Biochemist: The most striking feature of this site is a phenylalanine on a target helix, an aromatic face that several binder loops could share. The target is the EKC/KEOPS complex subunit TPRKB-like, from Ditrysia, and the binder is a nanobody. Here are the two chains, each numbered sequentially from its first residue rather than by an antibody scheme.

Target: MVSTTQPKYQIIELDPDTNTKLKLYLFKNVQNVEMIRDNIIHGVWKCTGIKPGLIIDPFQVAVAANKAVLDEKRDAMVTRSVYTEILYNLSATKNISQSLLKFGIHKDMHILFCFLVTEDQDTSSEIIPKIEGEMCSMKDLSKFTSFEETKHVYKLNHLKGNERLLDLIVSKMATKAFVTH
Starting nanobody: QVQLQESGGGLVMTGGSLRLSCAVSGRTSDIKQFAWFRQAPGKEREFVSGMVNDLTPKYSADSVKDRFTISRDKTKNTVYLQMNSLKPEDTAVYYCAASSTLVSMLDPPRKEFGYWGQGTQVTVSS

Folding the sequences together gives this model.
């Protein structure tokens, strides 16, 4: 292995109209989940904590975050904060409480952290050092993914393999918005 | 059906900038993702930068992060790679690629891209 500095987080540029970047960190064996969850729920920490077992690729989070930031700008969010909106957008259902419970952390030992970074603000430098766990490369994401559980959550458990699974998941996320109320 | 043609390669000094273009023709409505790959002498073709069609998220390989930017001009049917702060290790043949399916953002495999250009040489000198 070549000795180089490799970032343990991933940066994804969202829609240019948002002037926002998505910053992702993956942690395993987290010991202080209750404190982390409390800070997120009470709005002290401006980030999203996601169950990595339900994420097969960063693209799921990028689609969810992009929509959340666009809807925040357009005053069209369904939830009260852009960070809960990301969890809602990951879900294929319109049930807010079930979406937050399914994708958000509770007592999870492994956490995918999601930060929204702007030109003047990146809170990850303050928050990440307070996580009591092992930081992983985002390239390790598949080691935490439960393909069986993920297929179940997206109502795809009848599929035999994983071919085009990302395509199908993103389609279910995107078409949720066309269900009328 | 979809054809890709790169241009804009050439010789540039270290620290310089270059803008690659990829002309896209044919039936583009089914294309979901564009990417740039590169292949240096003696190395395997590697992912550089990608974007999903219609103003969706962009991402780049760690080696070019913050220096290279992919973009698209729909009116000209052209995909670009803006390359800034060029280094000698960026010397390679650069390829434009497209896919009709979504491809993973984690180390996108070249086999997932069904359409390829012929490549354009970029040489960065000291």

How does the starting design meet that phenylalanine?

Structural biologist: Everything we discuss, poses and outcomes alike, is a structural model's prediction: plausible, but not verified by experiment. In the model, the residue is target Phe59. Binder Val52 and Pro57 in CDR2, and Leu102 and Met105 in CDR3, all pack against it. Around it, Lys32 in CDR1 forms a salt bridge with target Asp167, the backbone of Lys58 pairs with that of target Glu13, and Leu106 sits on target Pro58, Met138 and Leu141.

Biochemist: Start with CDR3. What happens with isoleucine in place of Leu102 and serine in place of Leu106, made together?

Structural biologist: This candidate is predicted to be deleterious, so the starting design remains the parent. Leu102 packs on target Phe59, Asp167 and Val170, and its backbone hydrogen-bonds to Asp167; Leu106 covers the greasy patch at Pro58, Met138 and Leu141. Neither new residue is placed with confidence. Serine is small and polar, so it probably covers that patch poorly, but the pair can't be split into separate effects.

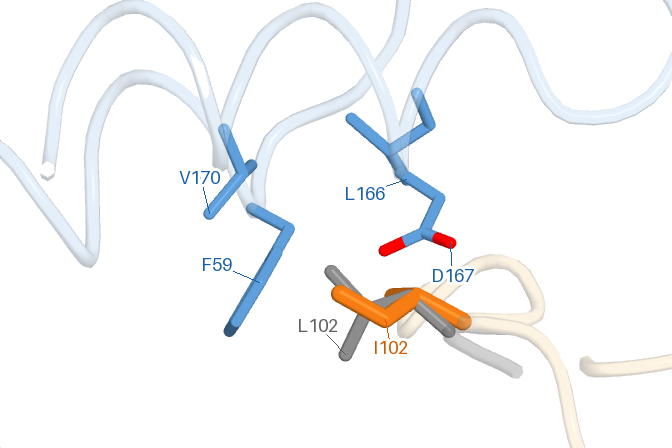
Isoleucine in place of Leu102, with the old side chain gray, the new one orange, and target Phe59, Leu166, Asp167 and Val170 blue. Throughout, dashed lines are the polar contacts of just the one model drawn; the discussion ignores those that don't recur across predictions.

Biochemist: And methionine in place of Leu102, on its own?

Structural biologist: It is predicted to be neutral, and the parent is unchanged. Methionine still packs on target Phe59 and Asp167 and keeps the backbone hydrogen bond to Asp167. It exchanges Val170 for Leu166, while neighboring Met105 loses its packing on Pro58. Both side chains are flexible and hydrophobic, which probably explains why one can stand in for the other.

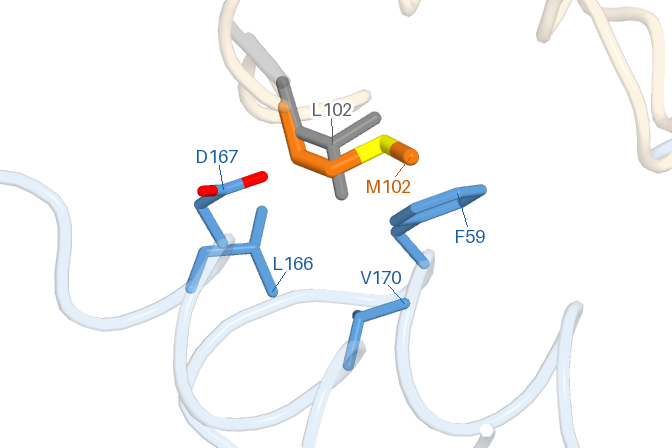
Methionine in place of Leu102, near target Phe59, Leu166, Asp167 and Val170.

Biochemist: Now CDR2: tyrosine in place of Leu55 together with arginine in place of Lys58.

Structural biologist: The calculation favors this pair, and both replacements go into the new parent. Leu55 has no steady contact with the target, and Tyr55 only grazes Asp15 and Pro16. At 58, the backbone pairing with target Glu13 survives the change, and arginine adds packing and a salt bridge to that same glutamate. The new pairing of opposite charges is a likely source of the gain, though tyrosine's share is unknown.

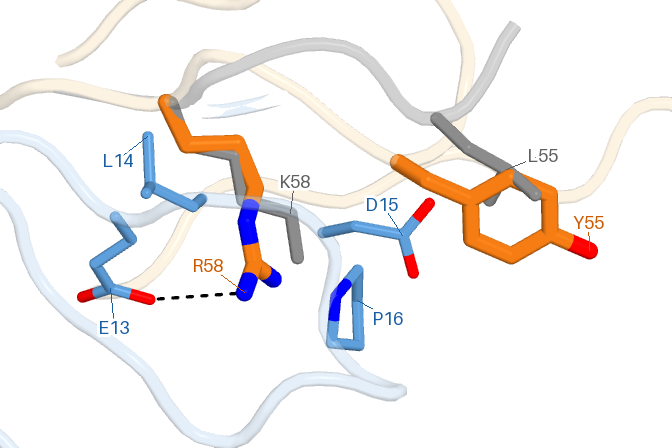
Arginine in place of Lys58 and tyrosine in place of Leu55, near target Glu13, Leu14, Asp15 and Pro16.

Biochemist: Next, proline in place of Val52, which faces Phe59.

Structural biologist: This one is predicted to be strongly beneficial, and Pro52 joins the parent. Its own contact doesn't explain that, since valine and proline both pack on target Phe59. The differences lie nearby: Tyr55 now reaches Val63, Thr56 hydrogen-bonds to Asp15, and Pro57 packs on Leu14. Lys32 gives up its salt bridge with Asp167 but also moves away from the like charge of target Arg164. Proline is rigid, so it may steady the loop in a useful shape; that is only an inference.

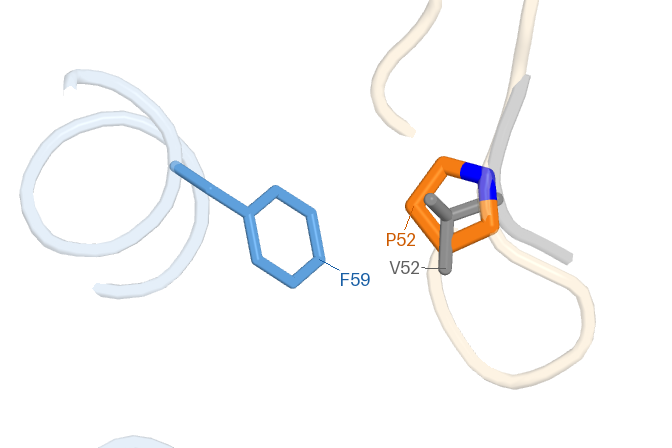
Proline in place of Val52, beside target Phe59.

Biochemist: Take arginine in place of Pro57, then.

Structural biologist: It is predicted to be strongly deleterious, so Pro57 stays. In the parent, that proline packs on target Leu14, Ala62 and Asn66. Arginine has no confident placement there. A long, charged side chain is probably a poor match for a spot lined largely by hydrophobic residues.

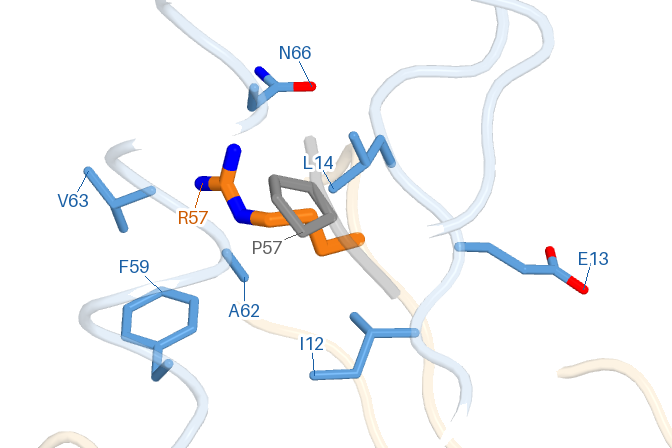
Arginine in place of Pro57, near target Ile12, Glu13, Leu14, Phe59, Ala62, Val63 and Asn66.

Biochemist: What about glycine in place of Thr56?

Structural biologist: The calculation disfavors it, and the parent stands. Thr56 hydrogen-bonds to target Asp15 and Asn66 and packs on Asp15. Glycine has no side chain to do either, which is the likely cost, and it makes only glancing contact. Lys32 regains its salt bridge with Asp167, but that doesn't bring the candidate level with the parent.

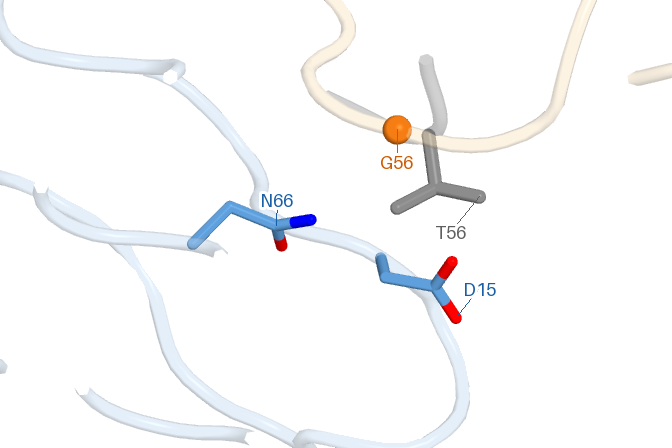
Glycine in place of Thr56, near target Asp15 and Asn66.

Biochemist: Tyr55 now has real contacts. How does tryptophan in place of Tyr55 fare?

Structural biologist: It is predicted to be deleterious, and Tyr55 is kept. Tyrosine packs on target Phe59, Val63 and Val170, whereas tryptophan finds no steady partner. Its neighbors suffer too: Pro57 loses Leu14 and Asn66, and Arg58 loses its packing on Pro16. The larger ring system may simply not fit.

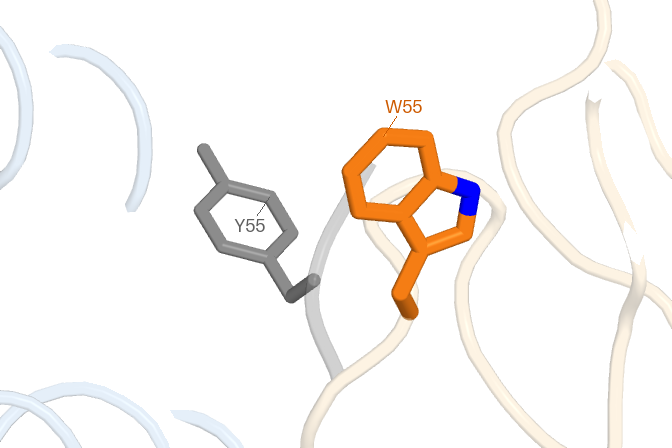
Tryptophan in place of Tyr55, with the old binder laid onto the new pose and no target residue close enough to be drawn.

Biochemist: Back to 57, with isoleucine in place of Pro57.

Structural biologist: This replacement is predicted to be beneficial, and Ile57 enters the parent. It keeps the packing on target Leu14, Ala62 and Asn66 and adds Phe59. Tyr55 and Met105 each give up some contacts, among them Tyr55's packing on Phe59. More hydrophobic side chain in a largely hydrophobic spot is the probable advantage.

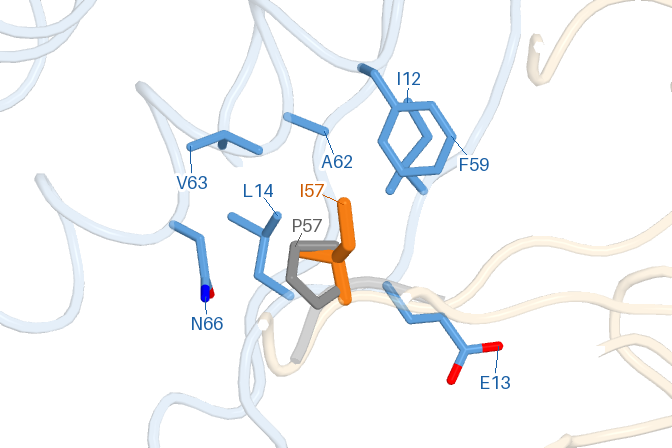
Isoleucine in place of Pro57, near target Ile12, Glu13, Leu14, Phe59, Ala62, Val63 and Asn66.

Biochemist: With Ile57 in place, consider glycine in place of Thr56 combined with phenylalanine in place of Leu106.

Structural biologist: The pair is predicted to be deleterious, and neither change is carried forward. Glycine again forfeits the side-chain hydrogen bonds to target Asp15 and Asn66. Phe106 holds on to Pro58 and Met138, and trades Leu141 for Gln10 and Lys139. Farther off, binder Asp66 loses a salt bridge with target Lys21, and Leu102 its backbone hydrogen bond to Asp167. Glycine was also disfavored alone, so it probably contributes; this candidate can't tell us what phenylalanine does.

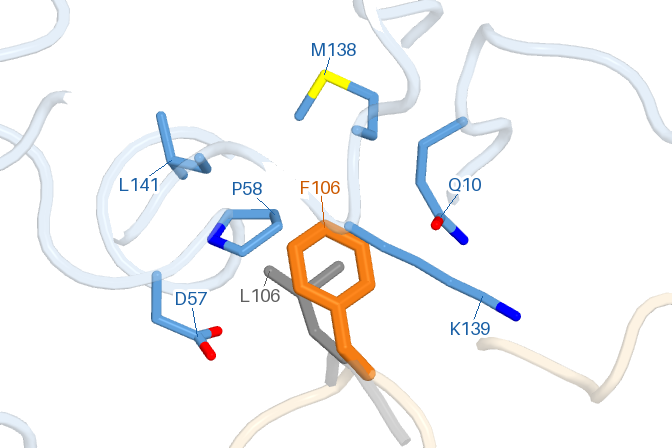
Phenylalanine in place of Leu106, near target Gln10, Asp57, Pro58, Met138, Lys139 and Leu141.

Biochemist: Then leucine in place of Met105, alongside phenylalanine in place of Leu106?

Structural biologist: Also disfavored by the calculation, so the parent holds. Met105 packs on target Ile12, Pro58 and Phe59, with a backbone hydrogen bond to Asp57; Leu105 keeps only Phe59. Phe106 leaves Pro58, Met138 and Leu141 for Gln10 and Lys139. The pair probably suffers from that lost hydrophobic contact, but the blame can't yet be divided.

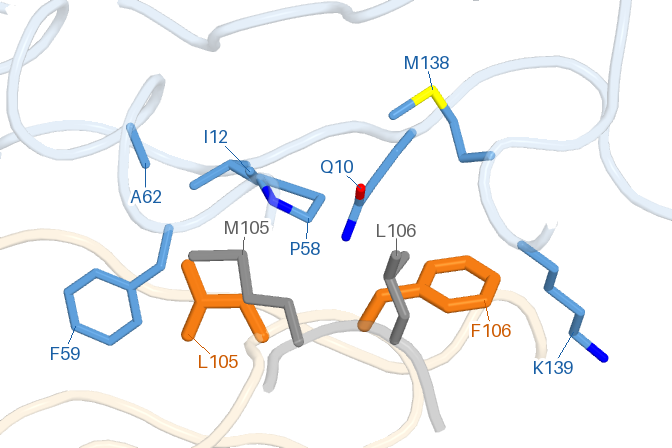
Leucine in place of Met105 and phenylalanine in place of Leu106, near target Gln10, Ile12, Pro58, Phe59, Ala62, Met138 and Lys139.

Biochemist: And isoleucine in place of Leu102 with phenylalanine in place of Leu106?

Structural biologist: That candidate is predicted to be strongly deleterious, and the parent is untouched. Leu102 packs on target Leu166, Asp167 and Val170 and hydrogen-bonds to Asp167 through its backbone; Ile102 keeps none of this and touches Phe59 instead. Phe106 retains Pro58 but loses Met138 and Leu141. Losing anchors at both positions probably hurts, in proportions we can't assign.

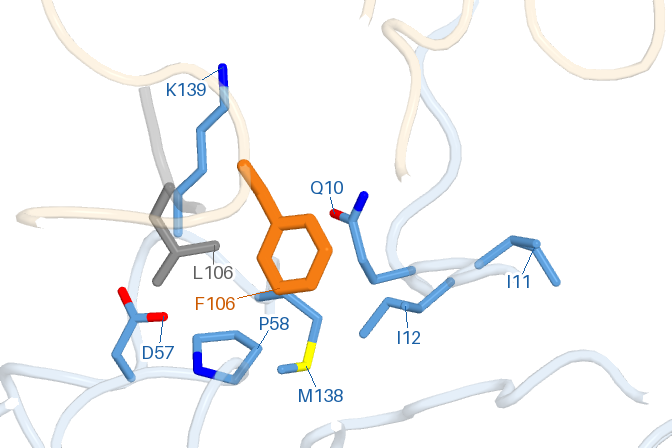
Phenylalanine in place of Leu106, near target Gln10, Ile11, Ile12, Asp57, Pro58, Met138 and Lys139.

Biochemist: So isolate it: phenylalanine in place of Leu106 alone.

Structural biologist: Alone, it is still predicted to be deleterious, and Leu106 remains. The contacts don't say why. Phenylalanine keeps target Pro58, Met138 and Leu141 and even adds Lys139. Its greater bulk may carry a cost that a list of neighbors doesn't reveal.

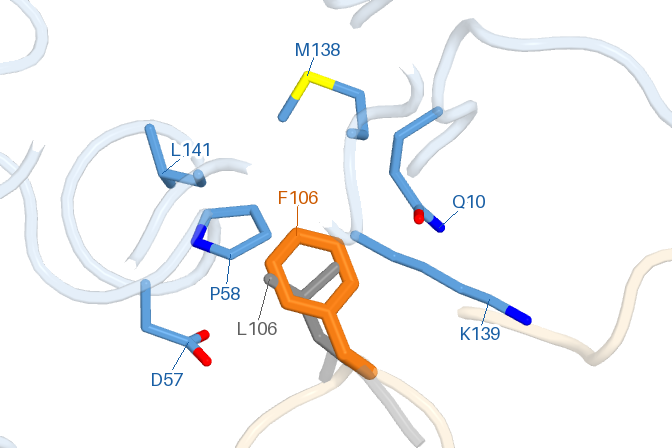
Phenylalanine in place of Leu106 as a single change, near target Gln10, Asp57, Pro58, Met138, Lys139 and Leu141.

Biochemist: Return to 55, this time with glycine in place of Tyr55.

Structural biologist: The prediction is neutral, so the parent keeps its tyrosine. Tyr55 packs on target Val63 and Val170; Gly55 merely brushes Pro16. Thr56 also loses its side-chain hydrogen bonds to Asp15 and Asn66. Against that, Lys32 regains the salt bridge with Asp167 and Ile57 swaps Leu14 for Val63. These gains may offset the losses.

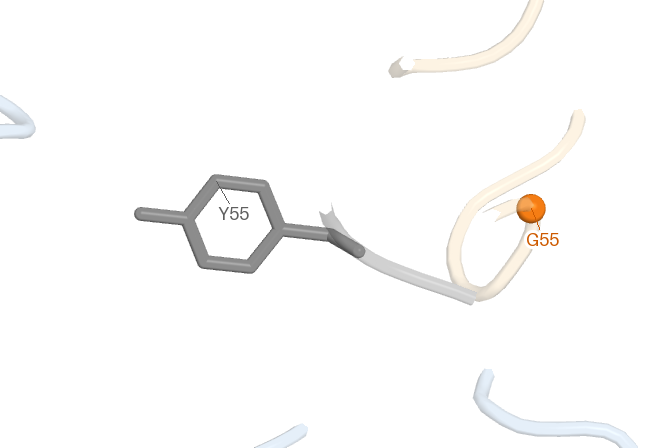
Glycine in place of Tyr55, with the old binder laid onto the new pose and no target residue close enough to be drawn.

Biochemist: In CDR1, what does tyrosine in place of Gln33 do?

Structural biologist: It is disfavored by the calculation, and Gln33 stays. Glutamine packs on target Phe59, while tyrosine settles on nothing. An aromatic partner for Phe59 sounds attractive, but the bulkier ring may not be accommodated here. Lys32 also ends up near the like charge of target Arg164.

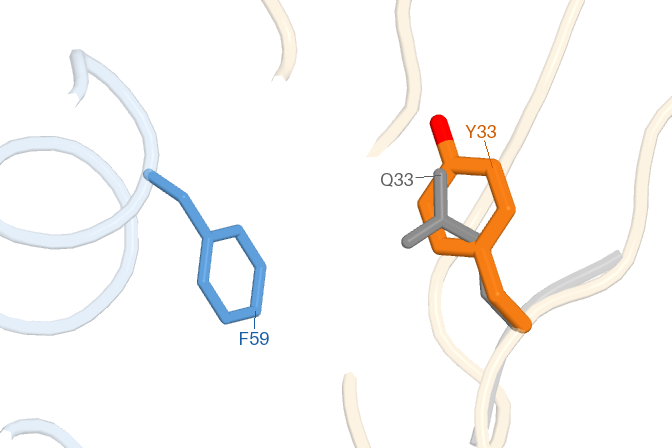
Tyrosine in place of Gln33, beside target Phe59.

Biochemist: Now leucine in place of Met105 by itself.

Structural biologist: It makes essentially no predicted difference, and Met105 is retained. Leucine keeps the packing on target Ile12, Pro58 and Phe59 and the backbone hydrogen bond to Asp57, and gains another to Gln10. The two side chains are similarly hydrophobic, so they are probably interchangeable. That points to Phe106 as the likelier problem in the earlier pair.

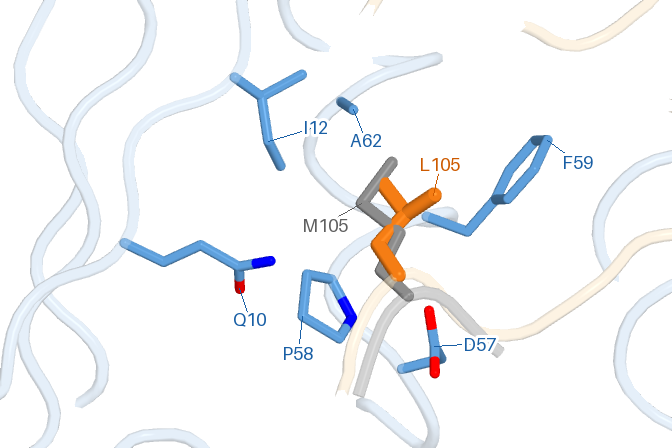
Leucine in place of Met105, near target Gln10, Ile12, Asp57, Pro58, Phe59 and Ala62.

Biochemist: Last, isoleucine in place of Tyr59.

Structural biologist: It is predicted to be strongly deleterious, so the parent stands. Tyr59 packs on target Phe59; isoleucine turns up against Gln10 instead. Ile57 loses Leu14 and Phe59 as well, and Thr56 its hydrogen bond to Asn66. Losing an aromatic partner for Phe59 is the probable root of it.

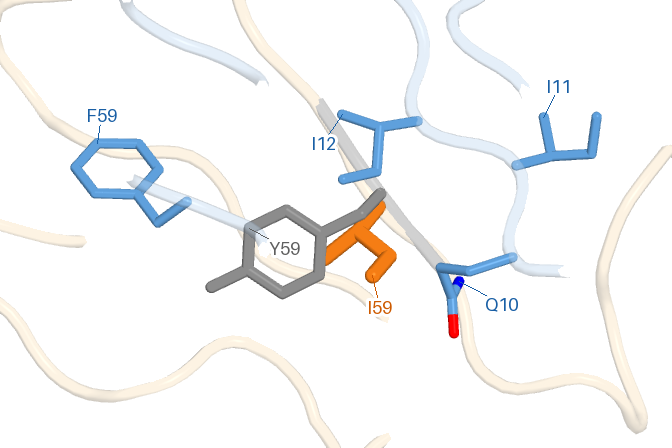
Isoleucine in place of Tyr59, near target Gln10, Ile11, Ile12 and Phe59.

Biochemist: Which design finishes as the best?

Structural biologist: The parent with Pro52, Tyr55, Ile57 and Arg58, which is predicted to be far better than the starting design.

Final nanobody: QVQLQESGGGLVMTGGSLRLSCAVSGRTSDIKQFAWFRQAPGKEREFVSGMPNDYTIRYSADSVKDRFTISRDKTKNTVYLQMNSLKPEDTAVYYCAASSTLVSMLDPPRKEFGYWGQGTQVTVSS

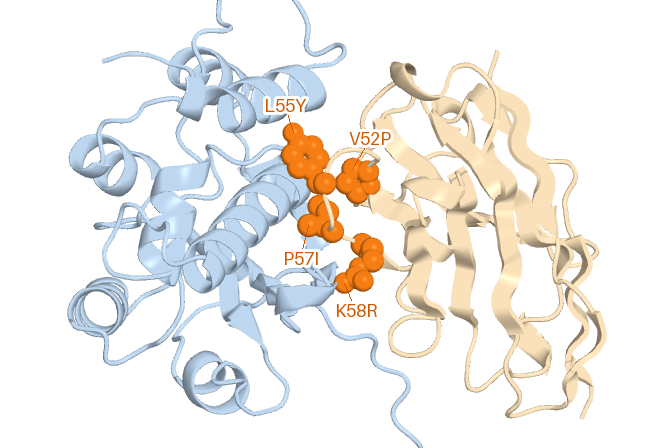
The whole final complex, with the target pale blue, the binder pale orange, and the side chains that differ from the start shown as orange spheres.

Biochemist: What, then, does this target want from a binder?

Structural biologist: The predictions favor a CDR2 fitted closely around target Phe59. Position 52 favors proline over valine, for reasons the contacts leave open. Position 57 wants an aliphatic side chain: isoleucine ahead of proline, with arginine to be avoided. Tyr59 should stay aromatic, as isoleucine is costly. Thr56 earns its place through polar contacts with Asp15 and Asn66. Arg58 suits the negative charge of Glu13, though it arrived together with Tyr55. Position 55 is forgiving, since glycine matches tyrosine, but tryptophan is disfavored.

In CDR1, keep Gln33 rather than tyrosine. In CDR3, position 102 accepts leucine or methionine; isoleucine appears only in disfavored pairs, so it is suspect rather than condemned. Position 105 accepts methionine or leucine. Position 106 favors leucine: phenylalanine is disfavored even alone, and serine was seen only in a disfavored pair.

Finally, don't chase a single contact. Lys32 regains its salt bridge with Asp167 in several candidates, and none of them is predicted to beat its parent.